A minibinder for a Streptomyces DUF1877 family protein

Our target is a DUF1877 family protein from an unclassified Streptomyces, and the sequence may cover just one domain.

Here is the target: MARYIVIFLAPDDETAAATRLQGPGEAFESVTCHFMEPDTAIAEWDMYFEEPSAEAPPVEQLYAWRPWPEWVTAPLNDGVEVFALPQRLTRALANATSVELENLAGRWTNRLRSEEGDDMTDDDLLAVLQGIARLAASAVNTGGGLYSWSC

And here is the starting binder, 90 residues long: SYEDIKKFFGSEEEINEFLEELLEEMIEIVEEMLEEVEEASAKEDTKFLKRMRALLKKFLVAFKAAKKNEDYKKFVNLLNSFIGRFKKLV

Structure prediction before any mutation:
């Protein structure tokens, strides 16, 4: 069962944290998507841009080699979480070529299918990444950041 | 939350001792759950079992890192996240 996930542009961590209770809504430029684990995806995307030719590791190795994505507000036991995307990932997404996004989409799709199931999302994952890359470019240009709100 | 736990106990040292014991218990629980999931998936690796295994493996690594770093504030956040995600899965 996929989660509802909103990747959104905000000027700072405090503004992003304020979205916890109601979500970012229409006030924030955003991309909506559906999969199970936003923090795992962020870690995988971050690793891809650091080592694009490396073989994709299993999930337990992602967190052995990568820092955890940061909560901008403390999680509670209700499943609602707000993460900050690392700034280096945001800059990499802003500068990503079409080929890099296509390759990442393929790698991301394969991991999702193997670890979360073949039909975990109906999303066009390349289109999701392209949308996130456009938000990332806006974040770089405005001095803001990208965040993930999920429920 | 860590702050709610802090109000229940009289000192930060008492809180951290309690959380250390709870963290060790959580690691054992997750390891046992992962063994059960792996045994079940050997017979038939369903979508549910794949998702549960991924969740358990991720949080096992995270709980062990929190123990190594003695980061009990992070442990409370991890525990709340784990509970919230586990409830969504089942």
């Amino acid at each position: 069962m996929a989660r509802y996930i909103v990747i959104f542009l905000a000027p700072d961590d405090e503004t992003a944290a304020a979205t916890r209770l109601q979500g970012p809504g229409e006030a924030f430029e955003s991309v909506t998507c559906h999969f199970m684990e936003p923090d795992t995806a962020i870690a995988e995307w971050d690793m891809y841009f650091e080592e694009p030719s490396a073989e994709a590791p299993p999930v337990e190795q992602l967190y052995a080699w990568r820092p955890w994505p940061e909560w901008v507000t403390a999680p509670l036991n209700d499943g609602v979480e707000v993460f900050a995307l690392p700034q280096r990932l945001t800059r990499a997404l802003a500068n990503a070529t079409s080929v890099e996004l296509e390759n990442l989409a393929g790698r991301w799709t394969n991991r999702l299918r193997s670890e979360e199931g073949d039909d975990m999302t109906d999303d066009d994952l390349l289109a999701v990444l392209q949308g996130i890359a456009r938000l990332a470019a806006s974040a770089v240009n405005t001095g803001g950041g990208l965040y993930s709100w999920s429920c | 939350s860590y702050e709610d736990i802090k109000k229940f106990f009289g000192s930060e040292e008492e809180i951290n001792e309690f959380l250390e014991e709870l963290l060790e218990e959580m690691i054992e629980i997750v390891e046992e759950m992962l063994e059960e999931v792996e045994e079940a998936s050997a017979k038939e690796d369903t979508k549910f079992l794949k998702r549960m295994r991924a969740l358990l493996k991720k949080f096992l690594v995270a709980f062990k890192a929190a123990k190594k770093n003695e980061d009990y504030k992070k442990f409370v956040n991890l525990l709340n996240s784990f509970i919230g995600r586990f409830k969504k899965l089942v």

The site on the target mixes acidic residues, including Glu37, Asp39, Glu81 and Glu116, with the rings of Tyr63, Trp68 and Trp71. The binder faces it with its third and fourth helices. Plausible as they may seem, all the structures and binding effects here are computed, not measured. At each step we mutate the best binder so far, called the reference, and compare the two.

After we put alanine in place of Lys58, the binder is predicted to hold the target far more loosely than the reference does. In helix 3, this lysine forms salt bridges with the target's Glu37 and Asp39, hydrogen bonds to Thr40, and rests against Tyr63 and Trp68. The variant has no reliable pose, but alanine presumably lacks both the charge and the reach for that job.

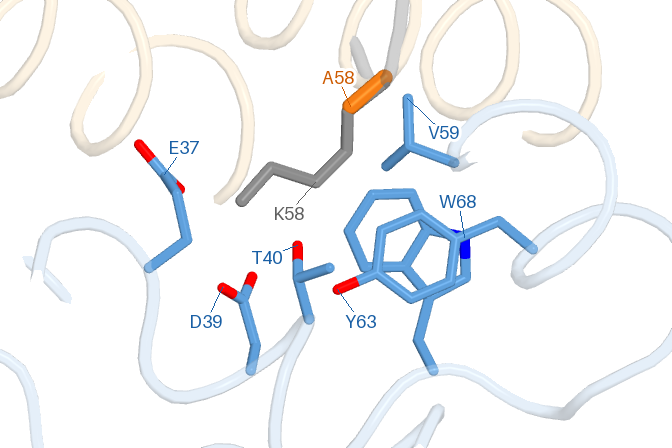
Alanine (orange) in place of Lys58 (gray), laid onto the reference pose, with the target's Glu37, Asp39, Thr40, Tyr63 and Trp68 in blue. Dashes in these pictures mark polar contacts in a single prediction; the text counts only contacts that most of the models share.

What methionine in place of Arg51 does to predicted binding is reduce it. The arginine, also in helix 3, lies against the target's Glu116. Methionine keeps that contact and adds Met36, so the loss probably reflects removing a positive charge from an acidic neighborhood.

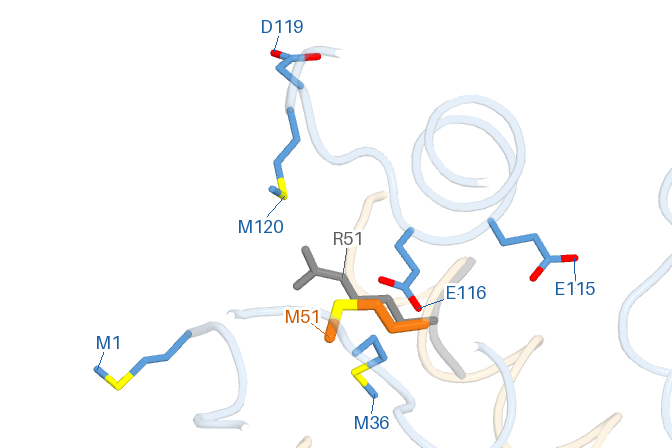
Methionine in place of Arg51, near the target's Met36, Glu116 and Asp119.

Consider lysine in place of Leu55. Predicted affinity is about unchanged. Leucine only grazes the target's Glu37, whereas lysine forms a salt bridge with it. Meanwhile the binder's Lys47 gains contact with Gly117, and its Ser81 loses Pro75. An extra salt bridge need not pay, perhaps because both charges must give up water to form it.

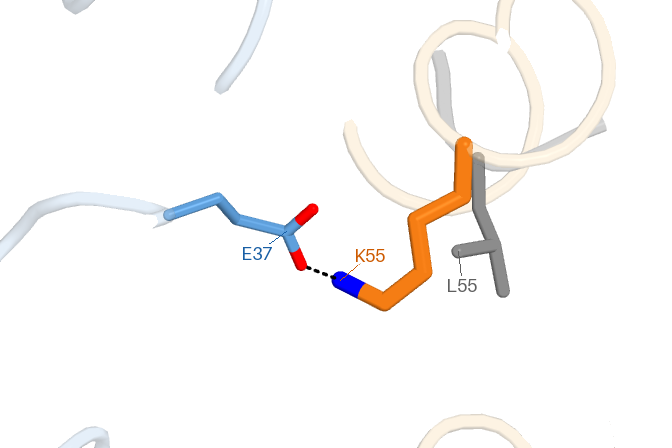
Lysine in place of Leu55, beside the target's Glu37.

With arginine in place of Ala62, predicted affinity increases, and this becomes the reference. Alanine touches the target's Trp68. Arginine keeps that contact and reaches the backbone of Tyr63 with a hydrogen bond, which plausibly explains the gain. Elsewhere, the binder's Arg85 settles against Glu37, while its Leu78 leaves Trp68.

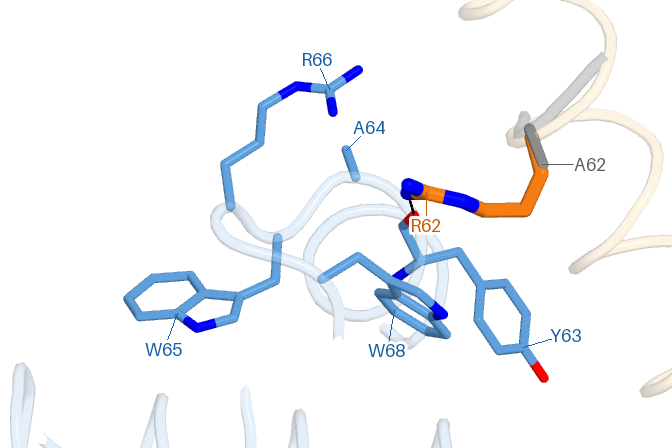
Arginine in place of Ala62, with the target's Tyr63 and Trp68.

After we put aspartate in place of Asn80, in helix 4, the modelled grip is about as tight as the reference's. Aspartate still leans on the target's Leu76 but cannot donate asparagine's hydrogen bond to the Pro75 backbone. The bond from the binder's Lys58 to the target's Thr40 also goes. Neither seems essential.

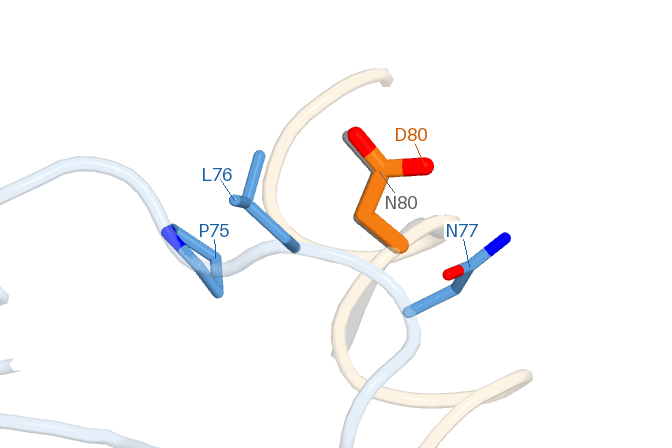
Aspartate in place of Asn80, by the target's Pro75 and Leu76.

Now take phenylalanine in place of Arg51, tryptophan in place of Ala54, threonine in place of Val61 and serine in place of Arg85. Together they sharply reduce predicted binding, and no dependable pose emerges. In the reference, Arg85 bridges to the target's Glu37, Asp39 and Glu81, Arg51 meets Met36 and Glu116, and Ala54 and Val61 contact Tyr63. Stripping positive charge from an acidic site is a likely cause, though the bulky tryptophan or polar threonine could contribute.

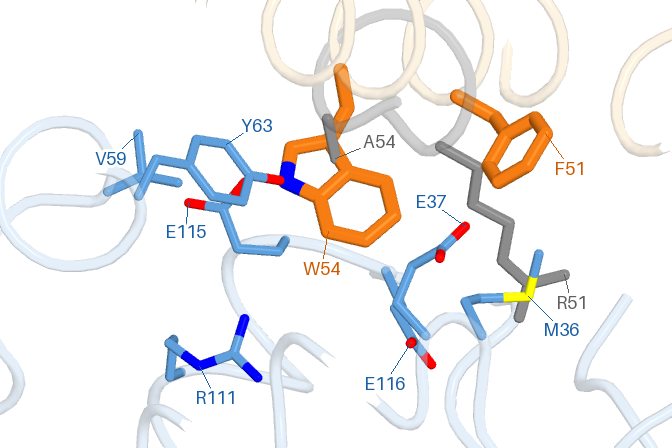
Tryptophan in place of Ala54 and phenylalanine in place of Arg51, near the target's Met36, Tyr63 and Glu116.

Consider asparagine in place of Arg51, phenylalanine in place of Val61, and tyrosines in place of Asn77 and Leu89. Predicted affinity is lowered. Asparagine retains the target's Met36 but loses Glu116. Phenylalanine keeps valine's partners, Tyr77 adds the target's Ala74, and Tyr89 stays peripheral. The binder's Arg62 also loses its bond to Tyr63. The result fits a preference for arginine at 51, without isolating it.

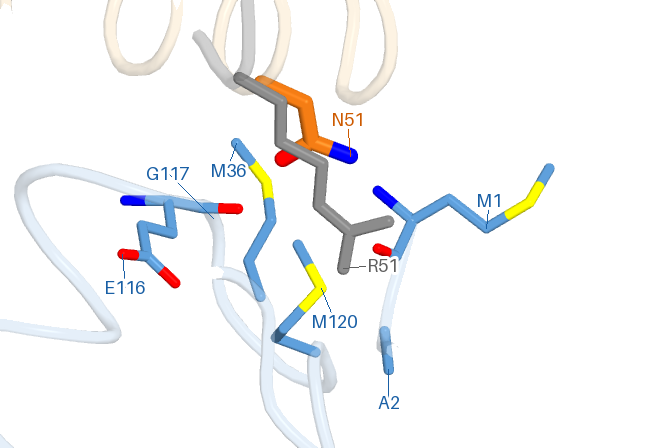
Asparagine in place of Arg51, with the target's Met36 and Glu116.

The next variant has alanine in place of Ser41, leucine in place of Ala54, methionine in place of Ala65 and aspartate in place of Asn80. Predicted affinity increases, and all four mutations enter the reference. Leu54 keeps the backbone hydrogen bond to the target's Tyr63 and adds packing against Glu115 and Glu116. Met65 reaches the target's Ala64 and Arg66, where alanine had no stable partner. The binder's Arg51 now bridges to Glu116 and bonds to the Met120 backbone. Position 41, in helix 2, makes no lasting contact, and Asp80 alone was neutral earlier. Fuller packing is a reasonable explanation, but the credit belongs to the set.

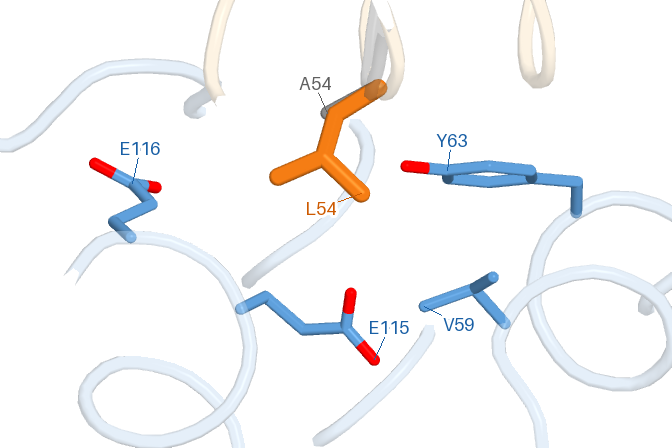
Leucine in place of Ala54, among the target's Val59, Tyr63, Glu115 and Glu116.

After we put phenylalanine in place of Ile83, the binder is expected to hold on about as tightly as the reference. Isoleucine rests on the target's Asn77, and the ring only brushes it, so this helix 4 contact seems to contribute little.

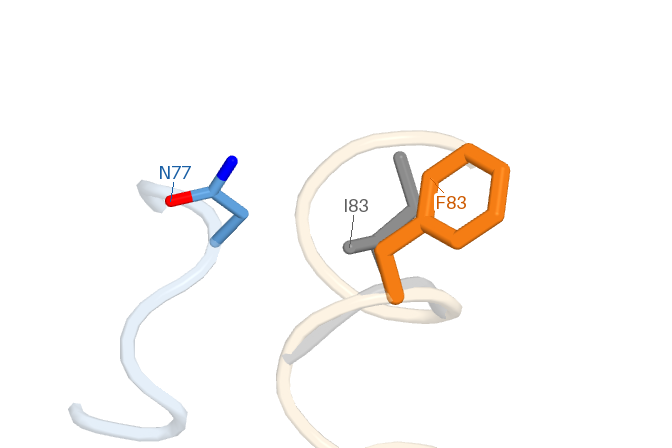
Phenylalanine in place of Ile83, next to the target's Asn77.

What about aspartate in place of Asn77, isoleucine in place of Leu78, asparagine in place of Ser81 and serine in place of Gly84? Predicted binding falls steeply. The first three keep their partners around the target's Trp71 and Pro75, and Ser84 adds a hydrogen bond to the Gly79 backbone. Those local contacts don't explain the drop, although over in helix 3 the binder's Arg51 loses its salt bridge and its backbone bond.

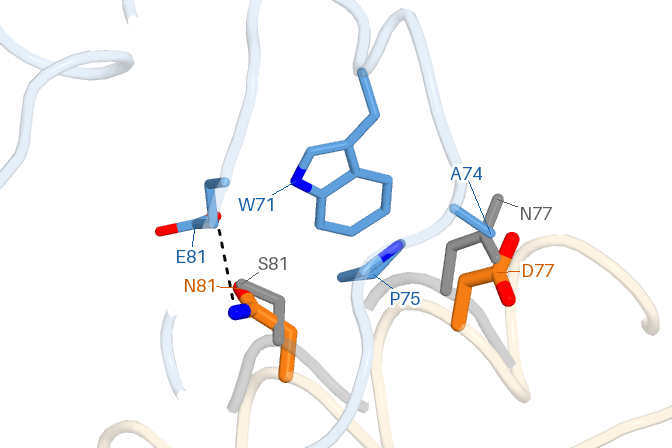
Asparagine in place of Ser81 and aspartate in place of Asn77, with the target's Trp71, Pro75 and Glu81.

Consider leucine in place of Met52, isoleucine in place of Lys58, asparagine in place of Met65 and arginine in place of Lys88. Predicted affinity is greatly lowered. Of lysine's partners on the target, Ile58 keeps only Tyr63. Asn65 gives up methionine's packing, Arg88 sits near the like charge of the target's Arg3, and position 52 stays out of contact. Given the alanine result, losing Lys58 is the leading suspect.

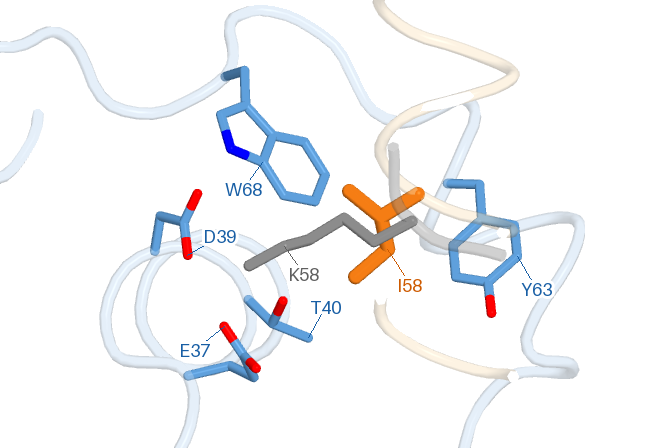
Isoleucine in place of Lys58, facing the target's Glu37, Asp39, Tyr63 and Trp68.

With alanine in place of Asn77, predicted affinity roughly matches the reference. Alanine touches the target's Trp71 and Pro75 just as asparagine does, which suggests that the amide group is dispensable here.

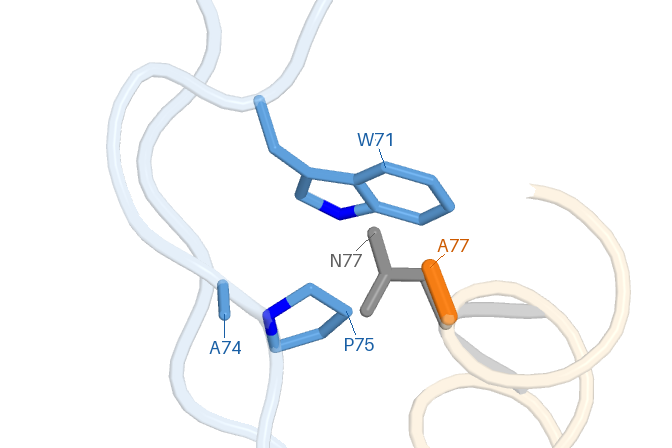
Alanine in place of Asn77, against the target's Trp71 and Pro75.

After we put glutamine in place of Lys47, the modelled hold is about as tight as before. The salt bridge to the target's Asp119 disappears, but glutamine keeps the hydrogen bond to that residue's backbone and adds one to the backbone of Glu116. At this end of helix 3, a neutral donor apparently suffices.

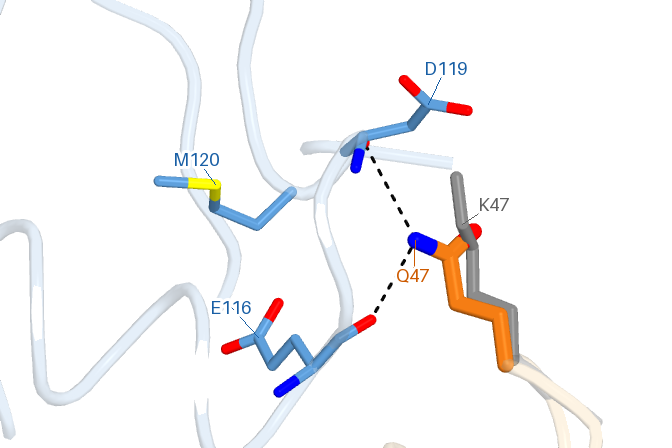
Glutamine in place of Lys47, near the target's Glu116 and Asp119.

Take valine in place of Asn77, methionine in place of Leu78, histidine in place of Gly84 and tryptophan in place of Leu89. Their effect on predicted binding is a large reduction. Val77 and Met78 keep the old contacts, and Trp89 finds no consistent partner. His84 presses on the target's Asp78 and Gly79, which glycine hardly touched. The binder's Asp80 leaves Leu76, and its Arg51 trades Glu116 for Asp119 as a salt bridge partner. Crowding at 84 might shift the binder, but nothing isolates that.

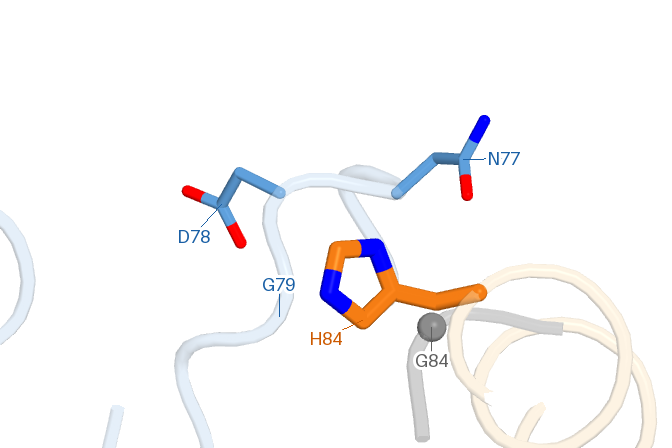
Histidine in place of Gly84, by the target's Asn77, Asp78 and Gly79.

Consider phenylalanine in place of Leu54, lysine in place of Arg62, alanine in place of Leu78 and isoleucine in place of Lys87. Predicted affinity is much lower. Phe54 spreads onto the target's Glu37, Thr40 and Val59, and Lys62 gains a salt bridge to Asp39. However, position 62 loses its bond to the Tyr63 backbone, Ala78 nearly lets go of Trp71, and Ile87 loses the bond to the target's Asn77 backbone. The new contacts apparently cannot offset these losses.

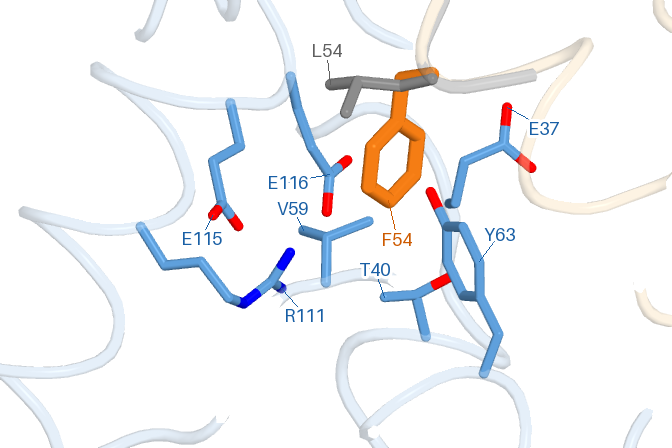
Phenylalanine in place of Leu54, amid the target's Glu37, Thr40, Val59, Tyr63 and Glu116.

With tyrosine in place of Arg85, predicted affinity decreases. Tyrosine relieves a like-charge encounter with the target's Arg3, even hydrogen bonding to it, and lies against Glu37. But the salt bridges to Glu37, Asp39 and Glu81 vanish, as does the one from the binder's Arg51 to Glu116. Attraction to the acidic cluster seems to outweigh the nearby repulsion.

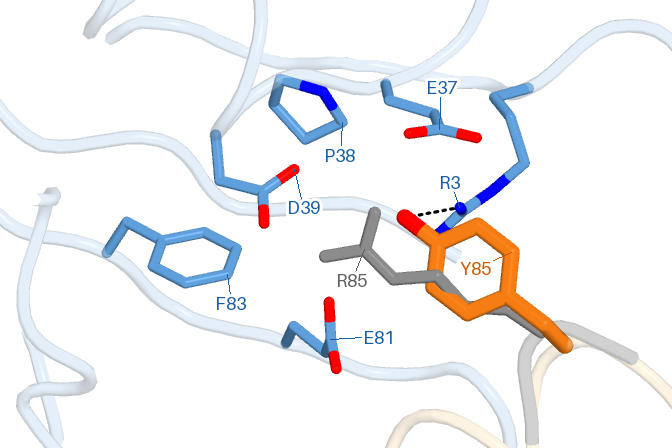
Tyrosine in place of Arg85, with the target's Arg3, Glu37, Asp39 and Glu81.

After we put arginine in place of Lys50, histidine in place of Leu54, leucine in place of Met65 and tyrosine in place of Ile83, the binder is predicted to hold on more loosely. Arg50 and His54 both give up packing on the target's Glu116, and Leu65 no longer reaches Arg66. Tyr83 keeps isoleucine's contact, while the binder's Arg85 loses its bridge to Asp39. Thinner packing along helix 3 may be part of the cost.

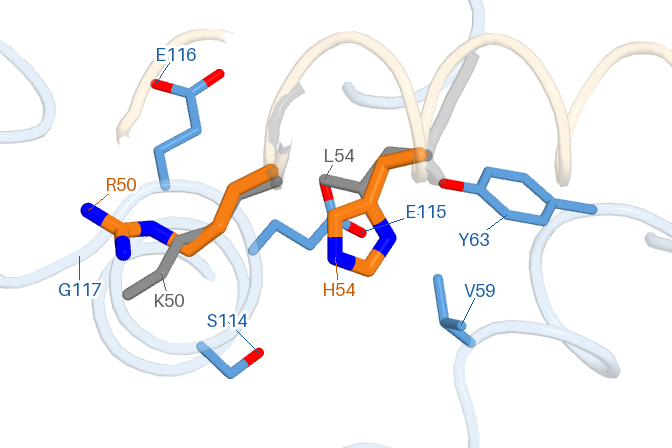
Histidine in place of Leu54 and arginine in place of Lys50, near the target's Tyr63, Glu115 and Glu116.

What do arginine in place of Lys50, glycine in place of Leu54, tyrosine in place of Lys74 and glutamate in place of Asp80 do to predicted binding? They reduce it. Tyr74 gains packing on the target's Pro67, Trp68 and Trp71, and Glu80 and Arg50 bond to the target backbone at Asn77 and Glu116, respectively. Yet Gly54 loses Glu115 and Glu116 and scarcely meets Tyr63. That gap, and glycine's tendency to loosen a helix, may outweigh the gains.

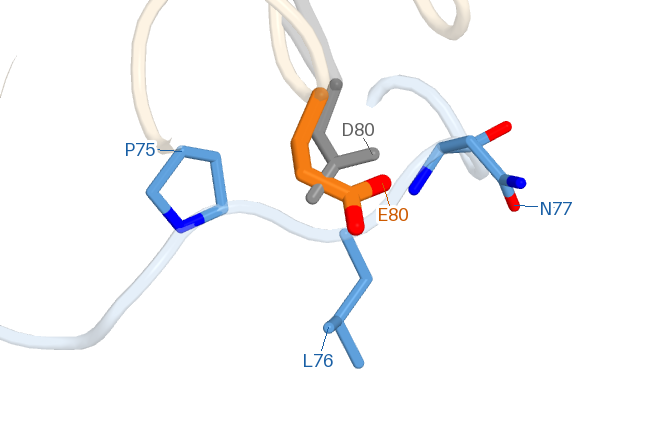
Glutamate in place of Asp80, beside the target's Pro75, Leu76 and Asn77.

The best design overall carries arginine in place of Ala62, together with alanine in place of Ser41, leucine in place of Ala54, methionine in place of Ala65 and aspartate in place of Asn80. It is predicted to bind far better than the start, with a confidently modelled interface.

Here is its sequence: SYEDIKKFFGSEEEINEFLEELLEEMIEIVEEMLEEVEEAAAKEDTKFLKRMRLLLKKFLVRFKMAKKNEDYKKFVNLLDSFIGRFKKLV

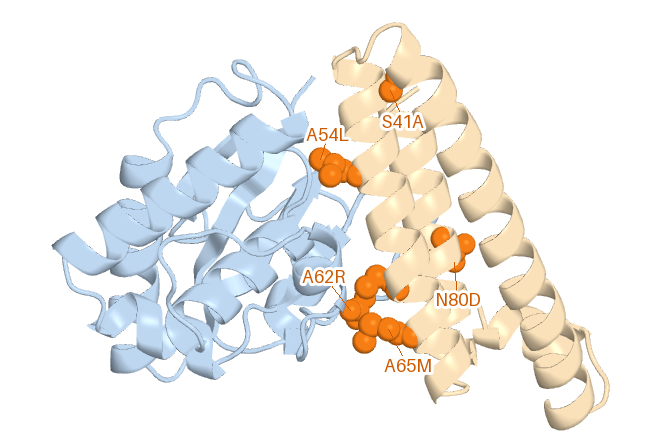
The final complex, with the target pale blue, the binder pale orange and the side chains that differ from the start as orange spheres.

So what does this target want? The predictions favor long, positively charged side chains facing its acidic residues: the binder's Lys58 above all, with Arg85 at the Glu37, Asp39 and Glu81 cluster and Arg51 at Glu116. They also favor arginine at 62, spanning the target's Trp68 and Tyr63 backbone. On evidence from combined mutations only, they favor leucine at 54 and methionine at 65 for packing, leucine at 78 against Trp71, and glycine at 84.

The binder's positions 47, 55, 77, 80 and 83 each accept the single substitution tried with little predicted effect. What the predictions discourage is neutralizing 51, 58 or 85, and trading established contacts for extra ones elsewhere, since new contacts repeatedly appear in designs expected to bind more weakly.